# A nanobody against FlgB

The binder covers a largely nonpolar surface of FlgB, a bacterial flagellar rod protein, where a helix lies beside a loop and short strands. The nanobody reaches it mainly through its third binding loop, CDR3. All structures here are modeled, and every effect on binding is a computed estimate untested by experiment.

Target sequence: MIVNPFFDSSKTNRILQASLDAHGIRQRALVHNIANVDTPGYRRIRVDFEEQLQKASEQLARGVDRVPAFAGVVPTMEVDMSRPLRADGSNVSIEREMADLSQNASKITQMTELLIRNYRDLKAAINGRS

Starting binder: EVQLLESGGGLVQAGDSLRLSCAASGRTFSTYAMGWFRQAPGKEREFVAAINWNEGGTYYADSVKGRFTISRDNAKNTVYLQMNSLKPEDTAIYYCAAIQGYLRIRSPGEFPYQYWGQGTQVTVSS

Structure prediction before any mutation:
């Protein structure tokens, strides 16, 4: 009998799911930015969530503040005003967007694999040994 | 996972009012931004209205400002579109859409929403 690991594993899976969902939103934004690389005056969309996710992970690791950690991860989609403008007024760099897209896809793959593994382990524990 | 089901469409006359509903199911609906889109026959889908989940921040297409109102009831997991002073130009299939997150962009209709409903037909006769 695993007294608290199911409870802790369930919260870990919820944080992994929240992270996967948030990176999915970022993937959509990156693709949208690339689709608008030739749109004059277009400003790239930035998706922010890592600070919230870090706080949720730290609270889970301490076991102190359990209830709101994973429910508080809500990606914010904003116009990124920090990048240099091109002659057409856009701030999309195809090279940077593609690099960000590749890195974000790698994160999605990593988290998907962890979630699948954790689900298998949880299912095995619920159904007993076999 | 969020699933969306629109209702409230129908045939009405110009000048009438109609209220669309979009019922959502899913564990985190209260963290979703919601939007309404429409597509007239032979035309591209266009943005109508959007609402953020927490502050009630709302966005409207210029063609519907002052006539349409978007609202939501988080307890019922439902978003509404109140359409007043309907015109024949408002005839379209209306779609509900959702994305997890908070929208702080000027043109929320250009963002690629995650989930879409089946649509409900609104027909406004002259």
């Amino acid at each position: 009998m695993i007294v608290n690991p199911f409870f802790d594993s369930s919260k870990t899976n919820r944080i992994l799911q929240a992270s996967l969902d948030a990176h999915g939103i970022r993937q959509r934004a990156l693709v949208h930015n690339i689709a608008n690389v030739d749109t004059p005056g277009y400003r790239r969309i930035r998706v922010d969530f890592e600070e919230q996710l870090q706080k949720a992970s730290e609270q889970l690791a301490r076991g102190v503040d359990r209830v709101p950690a994973f429910a508080g991860v809500v990606p914010t989609m904003e116009v990124d005003m920090s990048r240099p403008l091109r002659a057409d007024g856009s701030n999309v760099s195809i090279e940077r967007e593609m690099a960000d897209l590749s890195q974000n896809a790698s994160k999605i793959t990593q988290m998907t694999e962890l979630l699948i593994r954790n689900y298998r382990d949880l299912k095995a524990a619920i159904n007993g040994r076999s | 996972e969020v699933q969306l089901l629109e209702s409230g469409g129908g045939l009405v006359q110009a000048g009438d009012s109609l209220r669309l509903s979009c019922a959502a199911s899913g564990r985190t609906f209260s963290t979703y931004a919601m939007g309404w889109f429409r597509q007239a026959p032979g035309k591209e889908r266009e943005f109508v209205a959007a609402i953020n989940w927490n502050e009630g921040g709302t966005y409207y297409a210029d063609s519907v400002k002052g006539r349409f109102t978007i609202s939501r009831d988080n307890a019922k997991n439902t978003v509404y579109l109140q359409m007043n002073s309907l015109k024949p130009e408002d005839t379209a299939i209306y779609y509900c859409a959702a994305i997890q997150g908070y929208l702080r962009i000027r043109s929320p209709g250009e963002f690629p929403y995650q989930y879409w409903g089946q649509g409900t037909q609104v027909t406004v006769s002259s």

Numbering runs sequentially along each chain, without an antibody scheme. Each round alters the running best, initially the starting binder, and is compared with it.

## CDR3 along the target's loop and strand

Q: Does G101E make the binder stick better in the model?

A: No, predicted binding is far worse. Binder Gly101 sits lightly against target Val74, Pro75 and Met77, and the glutamate variant cannot be placed reliably. A charge is probably unwelcome among these nonpolar residues.

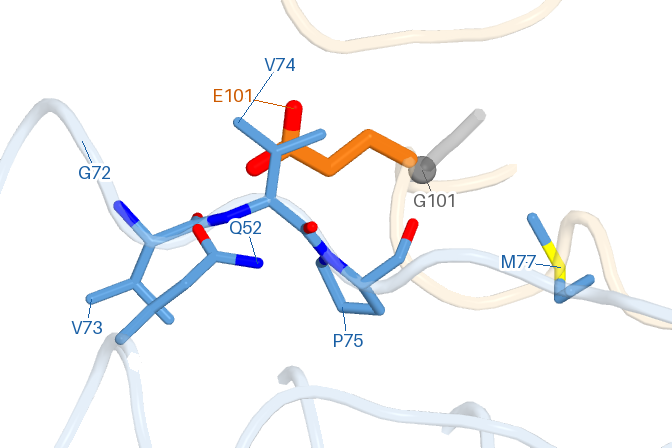
G101E overlaid on the earlier pose near Val74, Pro75 and Met77, with the old side chain gray, the new one orange and target residues blue. Each close-up shows one of several predicted models, with close polar atoms joined by dashes; the text goes by what most predictions agree on, which may be fewer bonds.

Q: Is Y102S+F111G+Q114E predicted to bind more strongly than the running best?

A: No, modeled binding weakens greatly. Binder Tyr102 makes backbone hydrogen bonds with target Pro75 and Met77, Phe111 rests on target Ala29, Ile45 and Met77, and Gln114 meets target Ile25 and Arg28. The variant has no dependable pose. Losing two aromatic rings may be costly, but the replacements cannot be judged separately.

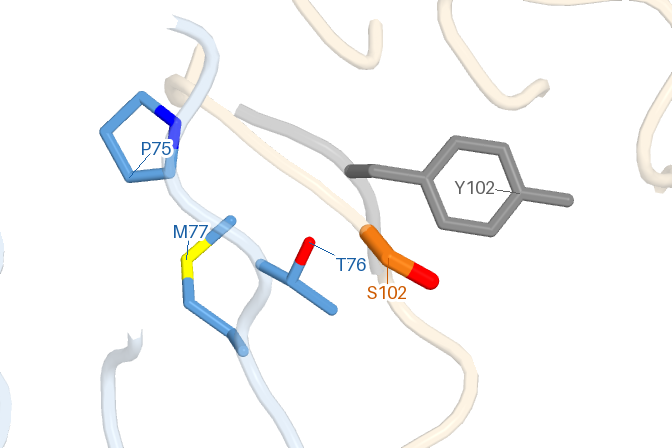
Y102S overlaid on the earlier pose beside target Pro75, Thr76 and Met77.

Q: Is predicted binding lower or higher after G101D?

A: Much lower, with no clear binding position. Aspartate is shorter than glutamate but brings the same charge toward target Val74, Pro75 and Met77, suggesting that shortening an acid does not make it fit.

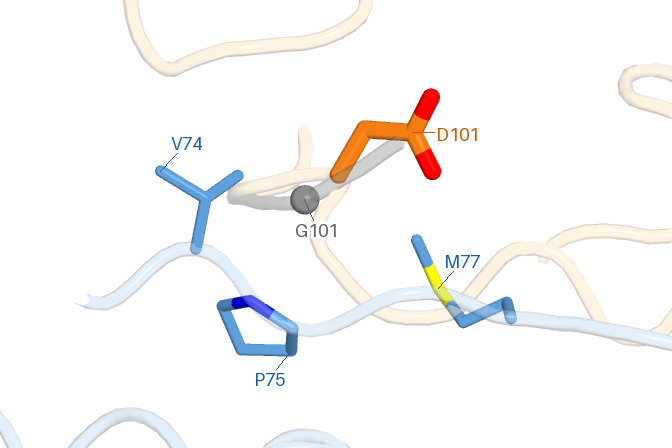
G101D overlaid on the earlier pose by target Val74, Pro75 and Met77.

Q: What outcome would you anticipate from R104S+F111M+Y113N?

A: A steep predicted decline. Binder Arg104 lies against target Thr76 and Glu78 and pairs its backbone with Met77. Binder Phe111 supplies nonpolar contact, and Tyr113 has a backbone hydrogen bond to target Arg28. With all three replaced, the pose is uncertain and no single cause emerges.

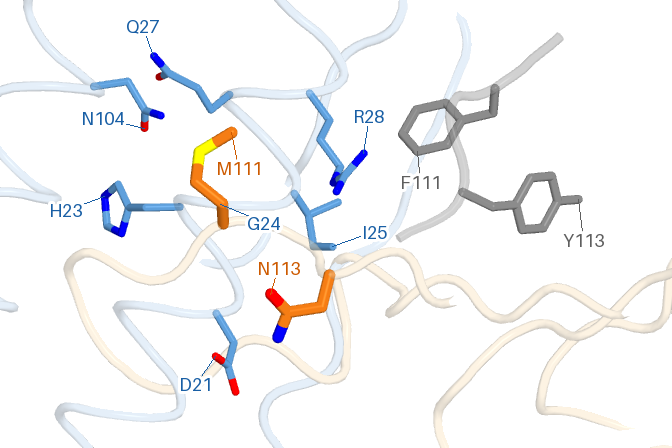
F111M+Y113N overlaid on the earlier pose near target Asp21, Ile25 and Arg28.

Q: What does I105V do to the modeled strength of the complex?

A: It weakens it greatly. Binder Ile105 leans on target Val79, whereas the valine variant finds no convincing pose. Valine is just one carbon smaller, and the contacts do not explain so large a drop.

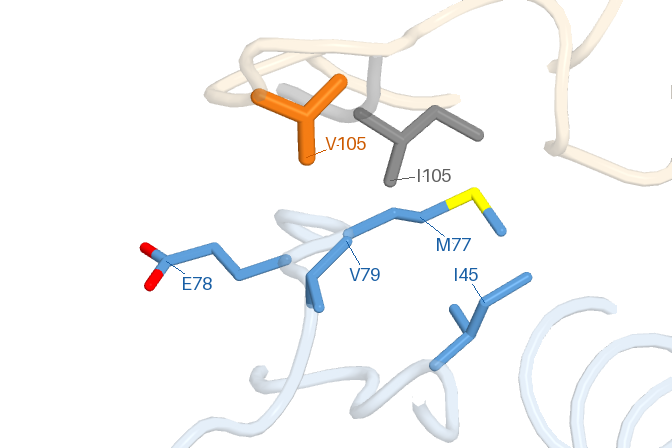
I105V beside target Ile45, Met77, Glu78 and Val79.

## Around the target's Val74

Q: What does W53V do to predicted affinity?

A: It leaves it about unchanged. Binder Trp53, in CDR2, presses against target Val74, which valine only grazes. Meanwhile binder Gln100 takes over contact with target Ile25 from Ile99 and Gln114, and Tyr102 reaches target Thr76. The large ring seems dispensable, but the running best keeps it.

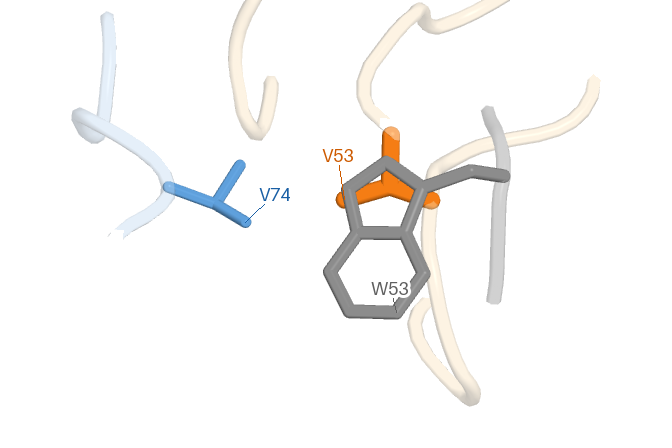
W53V next to target Val74.

Q: Would the model have the binder sticking better with G101T?

A: No, predicted binding is far worse and the placement unreliable. Threonine is uncharged, so charge cannot be the whole problem at binder position 101. Its polar hydroxyl may also suit the target's Val74, Pro75 and Met77 poorly.

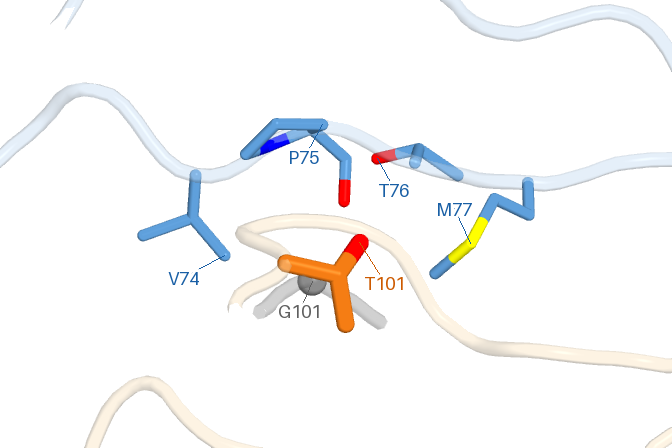
G101T overlaid on the earlier pose along target Val74 through Met77.

Q: Should G101Q+R104L+I105S give stronger computed binding than the running best?

A: No, it weakens sharply, and no trustworthy pose forms. The binder gains another polar group at 101, loses the arginine beside target Glu78, and swaps the isoleucine on target Val79 for serine. Any of these could contribute.

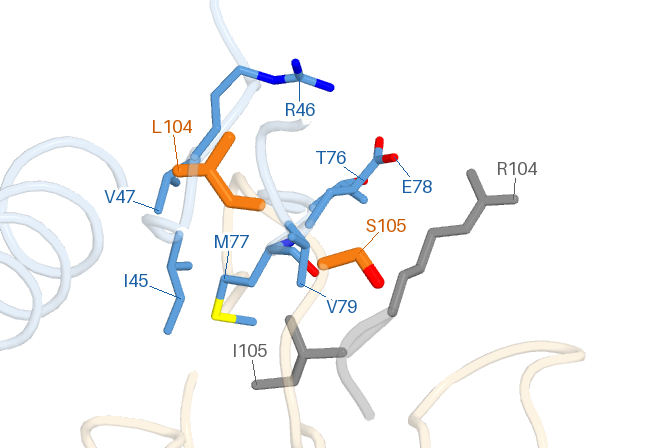
R104L+I105S overlaid on the earlier pose along target Thr76 through Val79.

Q: Is modeled binding lower or higher after R27K+T31L+L103G?

A: Far lower. In the binder's CDR1, Arg27 has no consistent target contact and Thr31 touches target Val74. Binder Leu103 covers target Met77, which glycine has no side chain to do. That loss is a plausible cause, though the combination and its uncertain pose leave this open.

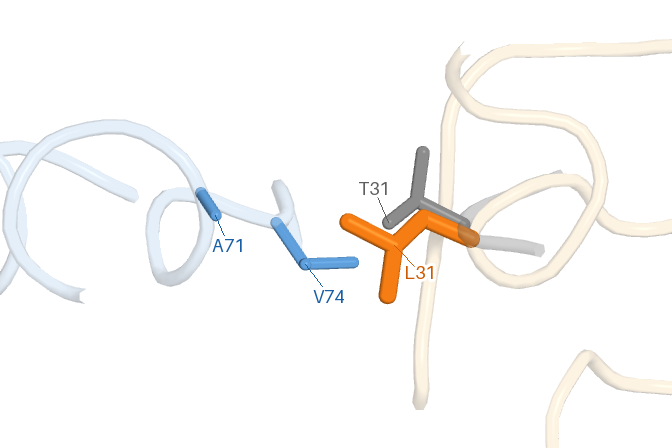
T31L overlaid on the earlier pose near target Ala71 and Val74.

## Between the target's helix and strand

Q: If you tried R27Y+L103I+Q114L, what would you expect?

A: A predicted decline, plain but milder than the earlier ones. Isoleucine alters the binder's branching beside target Met77, while leucine removes its amide near target Ile25 and Arg28. Binder Arg27 has no regular contact to lose. The variant's placement is too doubtful to show which replacement matters.

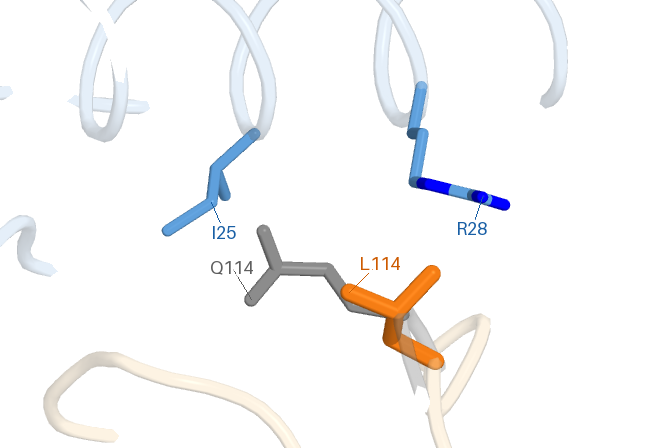
Q114L beside target Ile25 and Arg28.

Q: How does G101D+L103M+E110R affect the computed strength of the complex?

A: It weakens it greatly, leaving the pose unresolved. Binder Leu103 changes beside target Met77, and Glu110, which has a backbone hydrogen bond to target His32, reverses charge. G101D already fares this badly alone, so little can be learned about the other two.

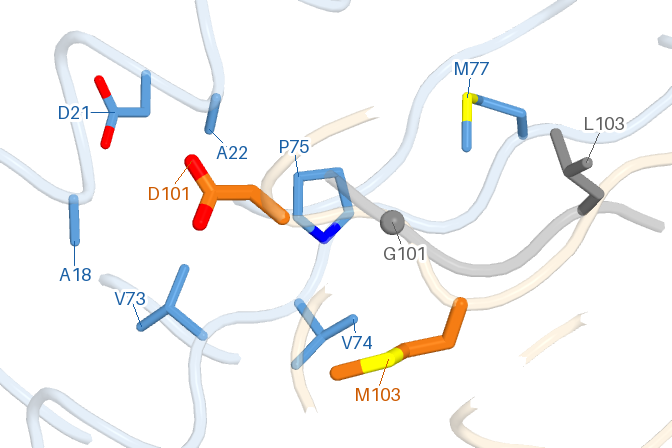
G101D+L103M overlaid on the earlier pose near target Asp21, Val74, Pro75 and Met77.

Q: What does Y102R do to modeled affinity?

A: It raises it. Binder Arg102 keeps the backbone hydrogen bonds with target Pro75 and Met77 and adds a hydrogen bond to Thr76. A long, flexible hydrogen-bond donor may suit this polar spot on the strand. Y102R joins the running best.

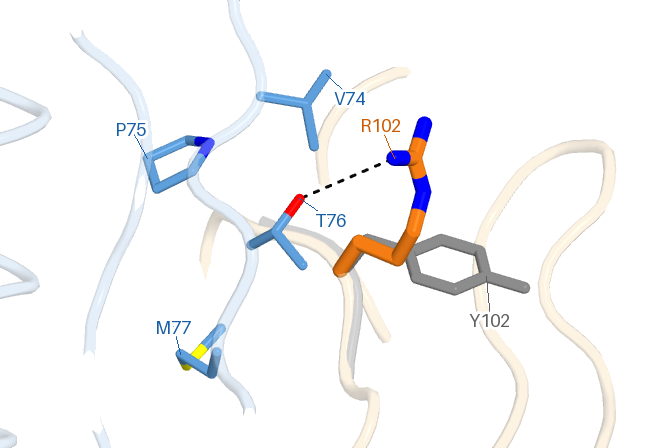
Y102R alongside target Pro75, Thr76 and Met77.

Q: Is Q100R predicted to make the binder stick better?

A: No, modeled binding stays roughly where it is. Binder Gln100 touches target Ile25, whereas arginine hydrogen-bonds to the backbone of target Val73. Binder Arg102 loses its bond to Thr76, so gain and loss may cancel. The running best is unchanged.

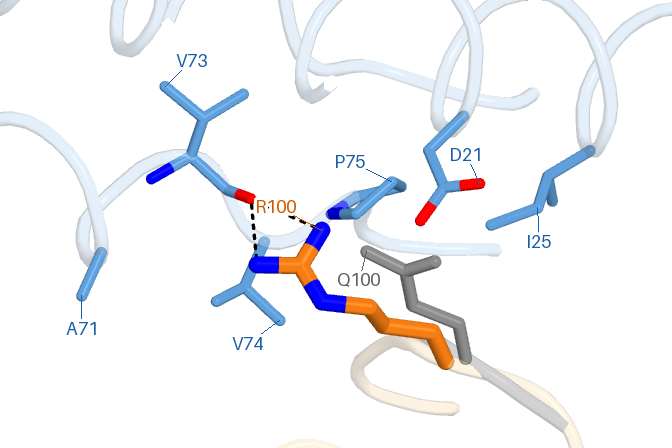
Q100R near target Ile25, Ala71, Val73 and Val74.

Q: Does Q100R+G101V+P112F bring stronger predicted binding than the running best?

A: Yes, stronger modeled binding results, and all three are carried forward. Binder Val101 settles against target Ile25, while Arg100 only brushes Ile25 and the target loop. Binder Pro112 meets target Arg28 and His32, but phenylalanine also reaches Ala29, Ile45 and Met77.

Nearby contacts shift too. Binder Ile105 and Pro108 gain target Met77 as Ile99 leaves it, Phe111 trades target Ala29 for a backbone hydrogen bond to Arg28, and Glu110 loses its bond to target His32. Fuller nonpolar packing is a likely reason for the gain, though no one replacement can be credited. Valine resembles threonine in shape, hinting that polarity matters more than bulk at 101, although its neighbors now differ.

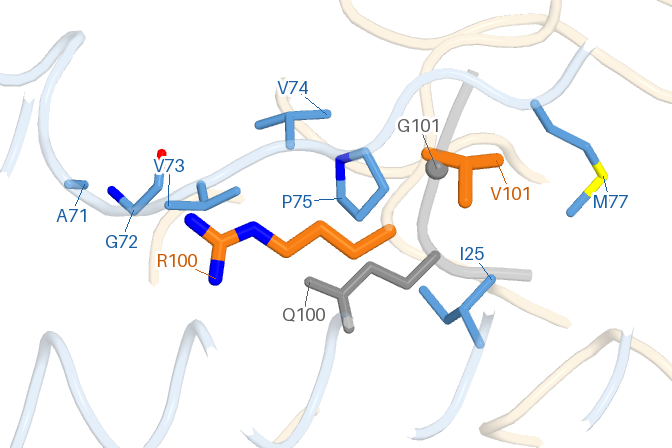
Q100R+G101V among target Ile25, Val73, Val74, Pro75 and Met77.

Q: Is computed binding lower or higher after R100G?

A: Lower, so binder Arg100 stays. Glycine still skims target Ile25, Val74 and Pro75 but no longer Ala71 or Val73, while binder Val101 gains Pro75 and Met77. These small shifts do not clearly explain the decline, and glycine may simply loosen CDR3.

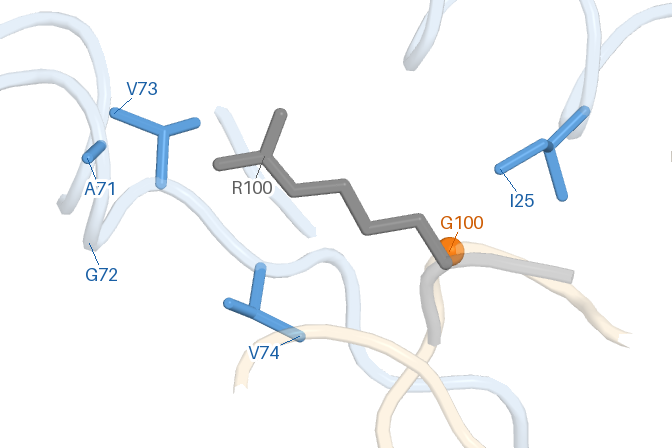
R100G near target Ile25, Ala71, Val73 and Val74.

Q: What outcome would you anticipate from A33S+I105V+F111Y?

A: Essentially no predicted change, and none is kept. Binder position 33 has no persistent target contact either way. Val105 retains isoleucine's contacts with target Met77, Glu78 and Val79, despite this replacement's earlier cost. Tyr111 keeps touching target Arg28 and His32 but loses Val31 and the backbone hydrogen bond to Arg28, which binder Phe112 picks up. Binder Arg100 also bonds to target Ala71's backbone, and Val101 reaches Pro75. The effect of I105V apparently depends on its surroundings.

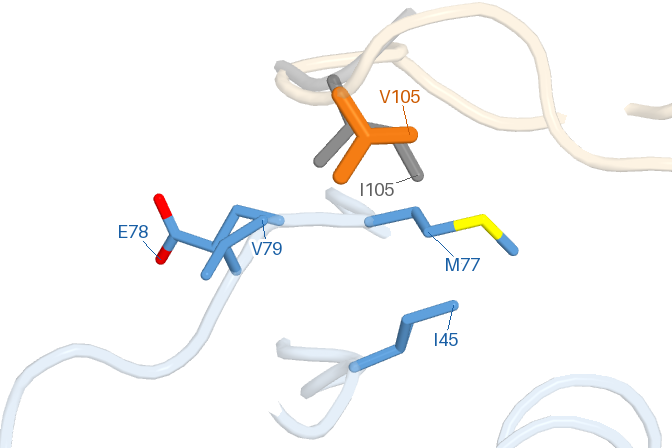
I105V next to target Ile45, Met77, Glu78 and Val79.

## What FlgB wants from a binder

The overall best carries Q100R+G101V+Y102R+P112F. It is predicted to bind far better than the starting binder, with moderate confidence in the modeled interface.

Final binder: EVQLLESGGGLVQAGDSLRLSCAASGRTFSTYAMGWFRQAPGKEREFVAAINWNEGGTYYADSVKGRFTISRDNAKNTVYLQMNSLKPEDTAIYYCAAIRVRLRIRSPGEFFYQYWGQGTQVTVSS

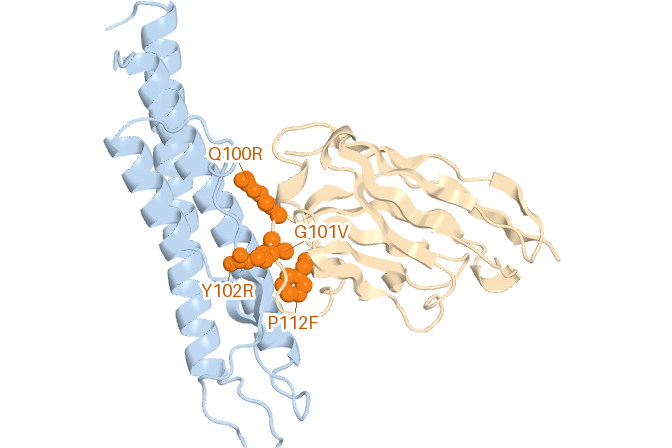
The final complex, with the target pale blue, the binder pale orange and side chains that differ from the start as orange spheres.

The predictions favor a CDR3 whose backbone at 102 and 104 pairs with target Pro75 and Met77. Arginine is preferred to tyrosine at 102, although its bond to Thr76 does not persist. Around that pairing, the favored design is nonpolar: binder Leu103, Ile105, Pro108 and Phe112 surround target Met77, Ile99 and Val101 meet target Ile25, and aromatic rings at 111 and 112 cover target Arg28 and His32. Support for Val101 and Phe112 comes only from their combination with Arg100.

The models argue against acidic or polar side chains at binder position 101, against glycine at 100, and for caution in shortening Ile105. Position 53 appears to tolerate a smaller nonpolar residue. Binder Arg27 ends up near the like charge of target Arg14, a possible repulsion that no round tests alone.